Q: How can a small helical binder cover a surface where hydrophobic side chains lie among charged ones and exposed backbone? Burying the former is favorable, but polar groups that lose water need new partners. The target is an integrase DNA-binding domain-containing protein from Psychrobacter.

Target sequence: MEARKPISSDRSISSHKVDDKEYLVSVKNHPMLYLMVRPNGTKSWVYRYLSPTHLKNKRISLGVYPNVSFARACEIWRDYEELLSRN

Starting minibinder: MSIFEEVKKIFKEGKKELKKLYKKYEKEGKLKPSKKVKSLFSYADALEKAILEFIKEDEKVGISEEVKNLIKRKVRNRLRKIRKELEELASQ

A: All structures and binding outcomes here come from computation, not measurement. Initially, the binder's second helix lays Tyr43 against target Arg72 and Ile76, and Phe54 against target Tyr80, Leu83 and Leu84. Its third helix supplies salt bridges.

Q: What does Lys23Glu/Val67Glu do?

A: It ranks far lower than the start, with no reliable binding arrangement. Binder Lys23, in the first helix, has no lasting target contact, whereas Val67 rests against target Arg86. Losing that packing may matter, but the mutations are not tested separately.

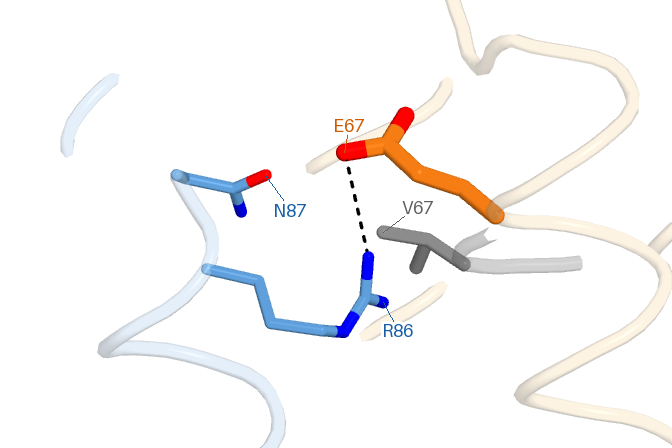
Val67Glu beside target Arg86 and Asn87, with the old side chain gray, the new one orange and target residues blue. In every panel, a dashed line is a polar contact in that particular model; the description keeps to bonds found in a majority of the models.

Q: And Tyr43Glu/Ala46Tyr/Gly62Asn?

A: Predicted affinity is far lower than for the start, and the binder's placement is uncertain. Glutamate removes the Tyr43 ring and puts negative charge near its hydrogen-bond partner, target Glu75. Tyrosine at binder position 46 may also crowd target Leu62, while loop residue Gly62 only grazes the target to begin with.

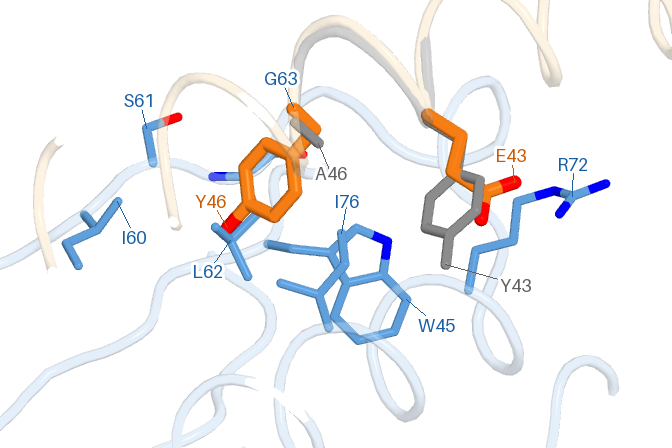
Tyr43Glu/Ala46Tyr laid onto the earlier pose, near target Leu62, Arg72 and Ile76.

Q: How does Ser39Lys/Asp58Tyr fare?

A: The modelled interface improves greatly, making this the current lead. In the second helix, binder position 58 exchanges a hydrogen bond to target Asn87 for packing against target Pro52 and Leu84. Binder Lys39 leans on target Asn67 without serine's bond to its backbone, and binder Glu53 gains a hydrogen bond to target Tyr49. Covering nonpolar surface with a ring is a plausible reason, though neither mutation is isolated.

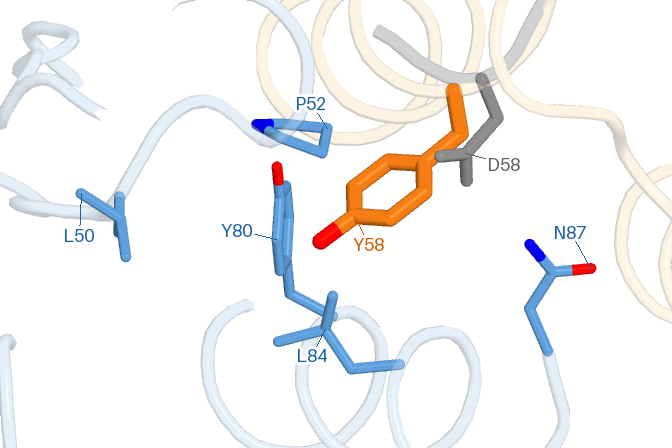
Asp58Tyr with target Pro52, Leu84 and Asn87.

Q: What about Lys39Leu/Glu57Asp/Tyr58Val?

A: This variant ranks far below the current lead. Binder Leu39 still meets target Asn67, and Asp57 keeps the salt bridge to target Lys58. The smaller Val58 reaches target Pro52 but no longer Leu84, and binder Glu53 loses target Tyr49. New contacts with target Tyr80 apparently fail to compensate.

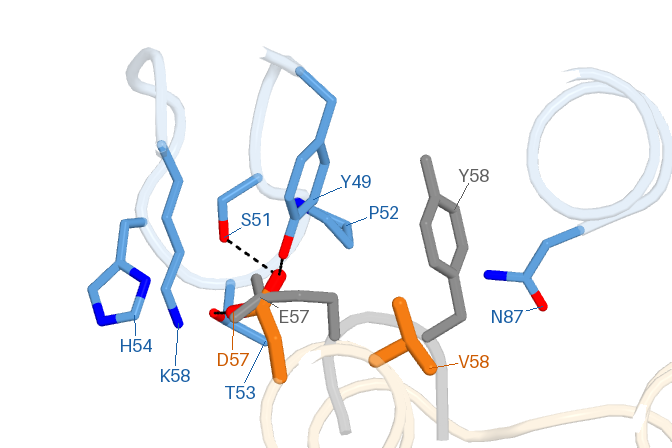
Glu57Asp/Tyr58Val with target Tyr49, Ser51, Pro52 and Lys58.

Q: What follows from Tyr43His/Tyr58Lys/Glu66Tyr?

A: It is predicted to destabilize the complex severely, leaving no dependable structure. The binder gives up both interface tyrosines and the Glu66 salt bridge to target Arg86. Histidine is smaller and lysine charged, so they may replace the tyrosines' packing poorly.

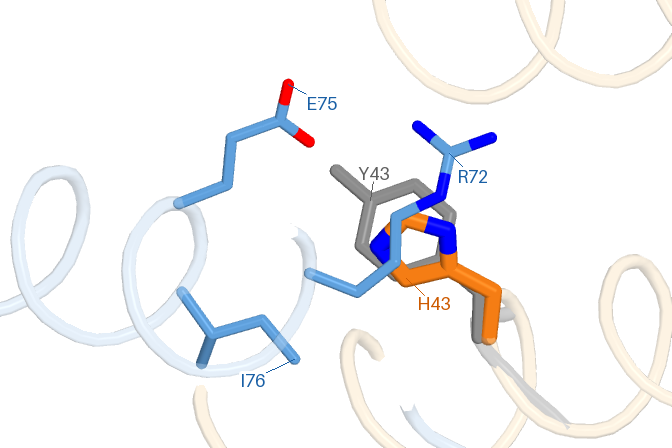
Tyr43His laid onto the earlier pose, near target Arg72, Glu75 and Ile76.

Q: And Tyr43Val/Tyr58Leu/Ile63Gln?

A: Predicted affinity is far lower, with no clear docking. Valine and leucine remain hydrophobic but lack tyrosine's reach and flat face, and binder Val43 cannot offer a hydroxyl to target Glu75. Hydrophobicity alone may be insufficient, although the loop mutation near target Asn87 could contribute too.

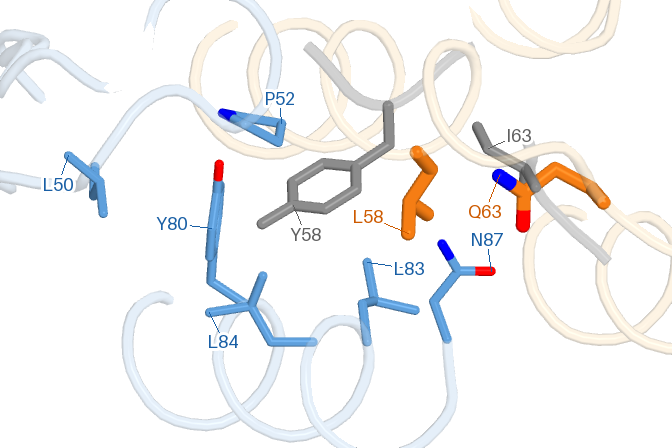
Tyr58Leu/Ile63Gln laid onto the earlier pose, near target Pro52, Leu84 and Asn87.

Q: What happens with Ala46Gly/Leu70Glu/Leu86Ile?

A: It ranks higher and becomes the current lead. Binder Glu70, in the third helix, trades leucine's contacts with target Glu82 and Leu83 for a salt bridge to target Arg86. Binder Gly46 only brushes target Leu62, while neighboring Leu47 now meets target Ile76, perhaps because removing a methyl lets the helix settle. Binder Ile86 makes no persistent contact.

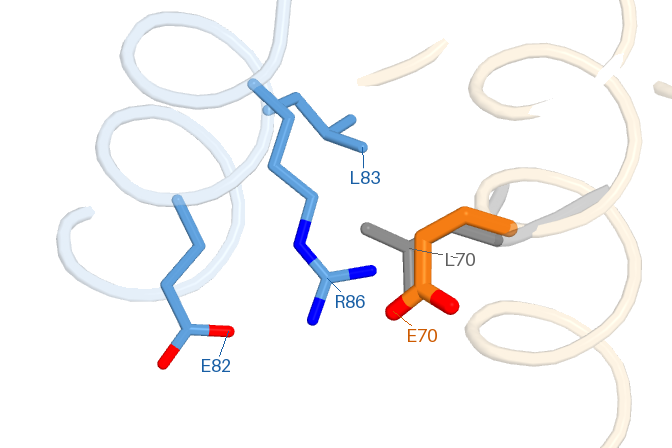
Leu70Glu with target Glu82, Leu83 and Arg86.

Q: How about Glu53Tyr/Arg78Met?

A: The modelled interface deteriorates sharply. Binder Tyr53 stays against target Ile60 but loses glutamate's hydrogen bond and packing with target Tyr49. Neutral Met78 cannot keep the binder's salt bridge to target Asp79. Polar partnerships disappear with nothing in return, which probably explains the drop.

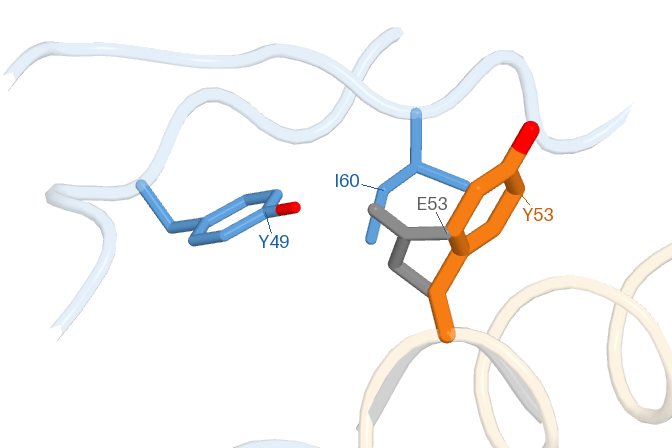
Glu53Tyr with target Tyr49 and Ile60.

Q: What does Gly46Glu/Ile63Leu give?

A: It ranks far lower. Binder Glu46 presses against target Gly63 and Val68, while binder Tyr43 loses its hydrogen bond to target Glu75 and Lys39 leaves target Asn67. A long, charged side chain here may displace the helix. Binder position 63 skims target Asn87 either way.

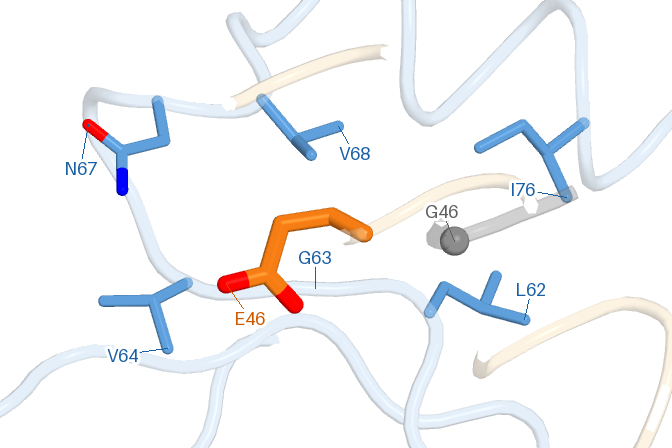
Gly46Glu with target Leu62, Gly63 and Val68.

Q: And Leu47Trp/Lys60Thr?

A: Predicted affinity is much lower. Binder Trp47 retains contact with target Ile76 and adds a hydrogen bond to target Asp79, although binder Lys74 stops packing against that aspartate. Binder Thr60 scarcely reaches target Thr53. These contacts do not explain so large a loss.

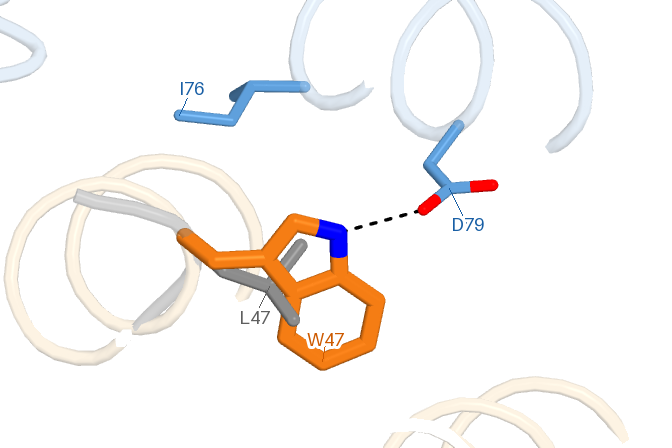
Leu47Trp with target Ile76 and Asp79.

Q: Where does Lys49Asn/Val61Met land?

A: It is predicted to stabilize the complex and becomes the current lead. Where lysine hardly engages, binder Asn49 hydrogen-bonds to the backbone of Ser61 in a target strand, a role suited to a short amide. Binder position 61 shifts from target Pro52 to Thr53, and binder Glu57 gains hydrogen bonding to that threonine. Binder Glu53 loses target Tyr49, so that pairing seems dispensable.

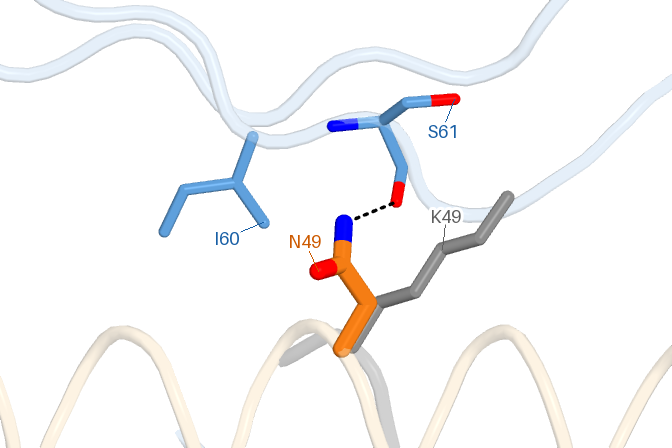
Lys49Asn with target Ile60 and Ser61.

Q: What about Asn49Lys/Tyr58Ile?

A: The variant ranks far lower. Binder Lys49 loses the bond to target Ser61, and branched Ile58 leaves target Pro52 and only grazes Leu84. The hydrogen bond from binder Tyr43 to target Glu75 also goes, suggesting a disturbance along the second helix.

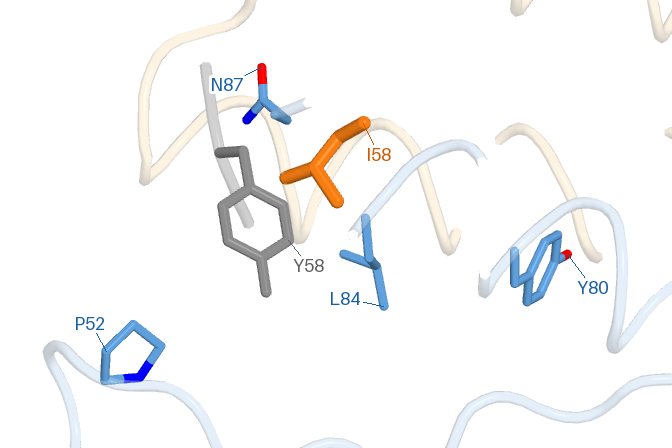
Tyr58Ile with target Pro52, Tyr80 and Leu84.

Q: And Gly46Ala/Asn49Lys?

A: The modelled interface deteriorates greatly. Both binder positions revert to their starting residues. Ala46 regains target Leu62, but Leu47 loses target Ile76 and Lys49 lacks the backbone bond to target Ser61. Binder Met61 is still present, so it evidently cannot sustain the gain alone.

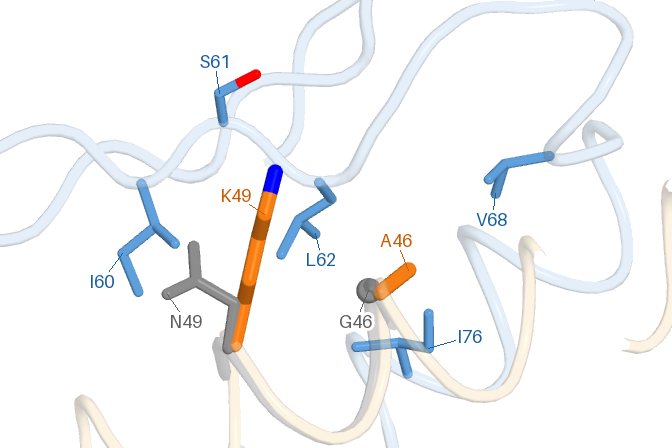
Gly46Ala/Asn49Lys with target Ser61, Leu62 and Ile76.

Q: How does Tyr43Arg/Glu70Trp compare?

A: Predicted affinity is far lower, and no trustworthy complex emerges. Arginine at binder position 43 would bring positive charge beside target Arg72, while tryptophan would replace an acid with bulk beside target Arg86. Either could be responsible.

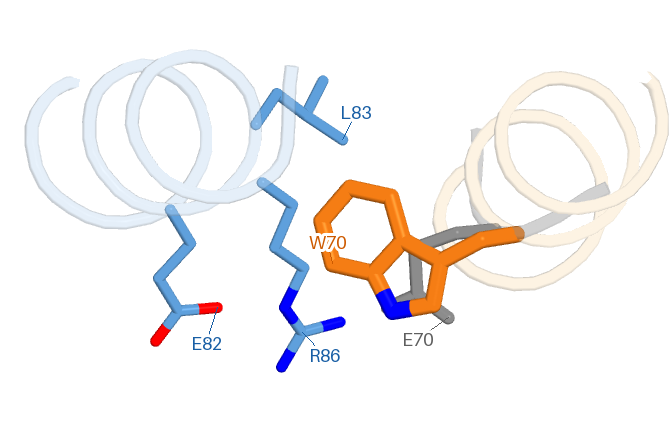
Glu70Trp laid onto the earlier pose, near target Glu82, Leu83 and Arg86.

Q: What comes of Lys39Gln/Leu40Asp/Glu53Leu?

A: It ranks lower. Binder Gln39 keeps target Asn67, Asp40 forms a salt bridge with target Arg72, and Leu53 covers target Tyr49 and Ile60. However, binder Glu57 loses its salt bridge to target Lys58, and binder Lys36 approaches the like-charged target Arg72. Those costs may outweigh the local gains.

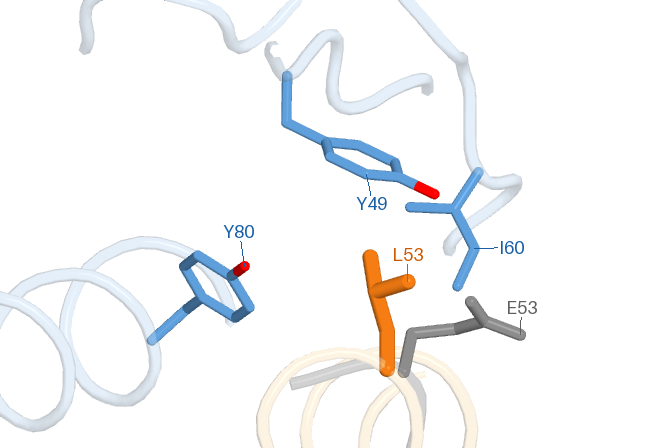
Glu53Leu with target Tyr49, Ile60 and Tyr80.

Q: And Lys38Asp/Asn49Lys?

A: This pair is predicted to destabilize the complex strongly, leaving the binding geometry unresolved. Lysine removes the binder amide that bonds to target Ser61. Binder Lys38 only brushes target Asn67 in the current lead, but reversing its charge may also matter.

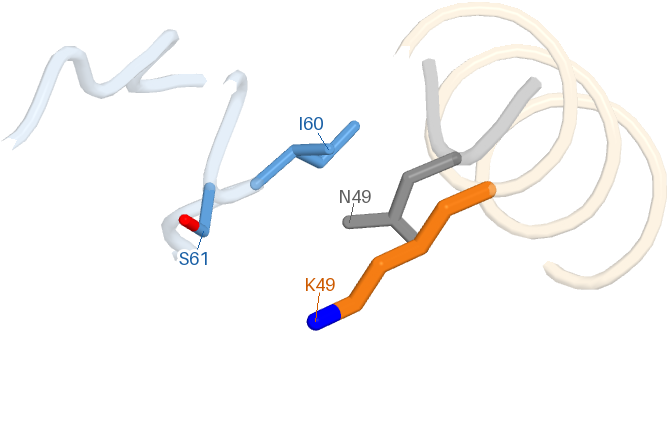
Asn49Lys with target Ile60 and Ser61.

Q: What does Phe54Leu/Met61Tyr do?

A: It ranks far lower, without a credible bound arrangement. In the current lead, Phe54 spans target Tyr80, Leu83, Leu84 and Asn87, a patch that leucine probably fills less well. Replacing flexible binder Met61 with a rigid ring beside target Thr53 could add to the cost.

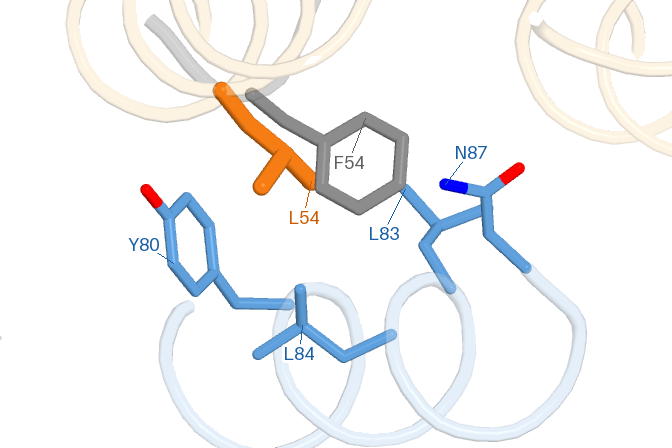
Phe54Leu with target Tyr80, Leu83, Leu84 and Asn87.

Q: Which design ranks highest overall?

A: The one carrying Ser39Lys/Ala46Gly/Lys49Asn/Asp58Tyr/Val61Met/Leu70Glu/Leu86Ile. It ranks far above the start, with a confidently predicted interface.

Final sequence: MSIFEEVKKIFKEGKKELKKLYKKYEKEGKLKPSKKVKKLFSYADGLENAILEFIKEYEKMGISEEVKNEIKRKVRNRLRKIRKEIEELASQ

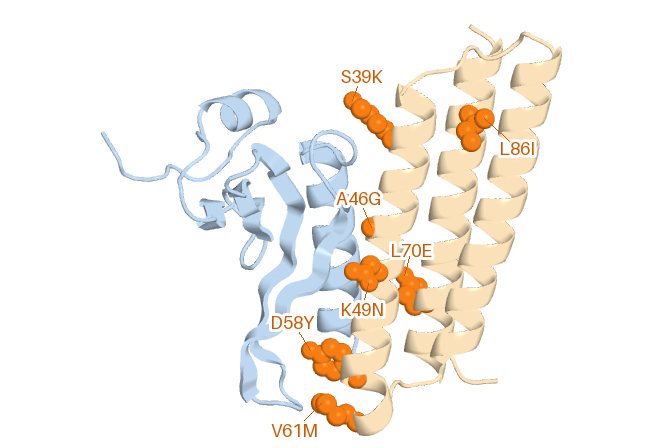
The final complex, with the target pale blue, the binder pale orange and side chains that differ from the start as orange spheres.

Q: What does this target want from a binder?

A: The predictions favor aromatic side chains along the binder's second helix: Tyr43 against target Arg72 and Ile76 with a hydrogen bond to Glu75, Phe54 on the patch around target Leu83, and Tyr58 over target Pro52 and Leu84. Between them, they favor minimal bulk at Gly46, Leu47 against target Ile76, a short amide at position 49 for the backbone of target Ser61, and Glu57 reaching target Ser51, Thr53 and Lys58. Flexible binder Met61 covers that threonine.

On the third helix they favor complementary charge, with binder Lys74 and Arg78 facing target Asp79, Glu85 facing target Arg72, and Glu70 beside target Arg86. Because mutations come in groups, each preference is an inference. Taken together, the predictions argue against replacing the aromatic anchors, enlarging binder positions 46 or 47, restoring lysine at 49, or gaining a local contact at the expense of established salt bridges.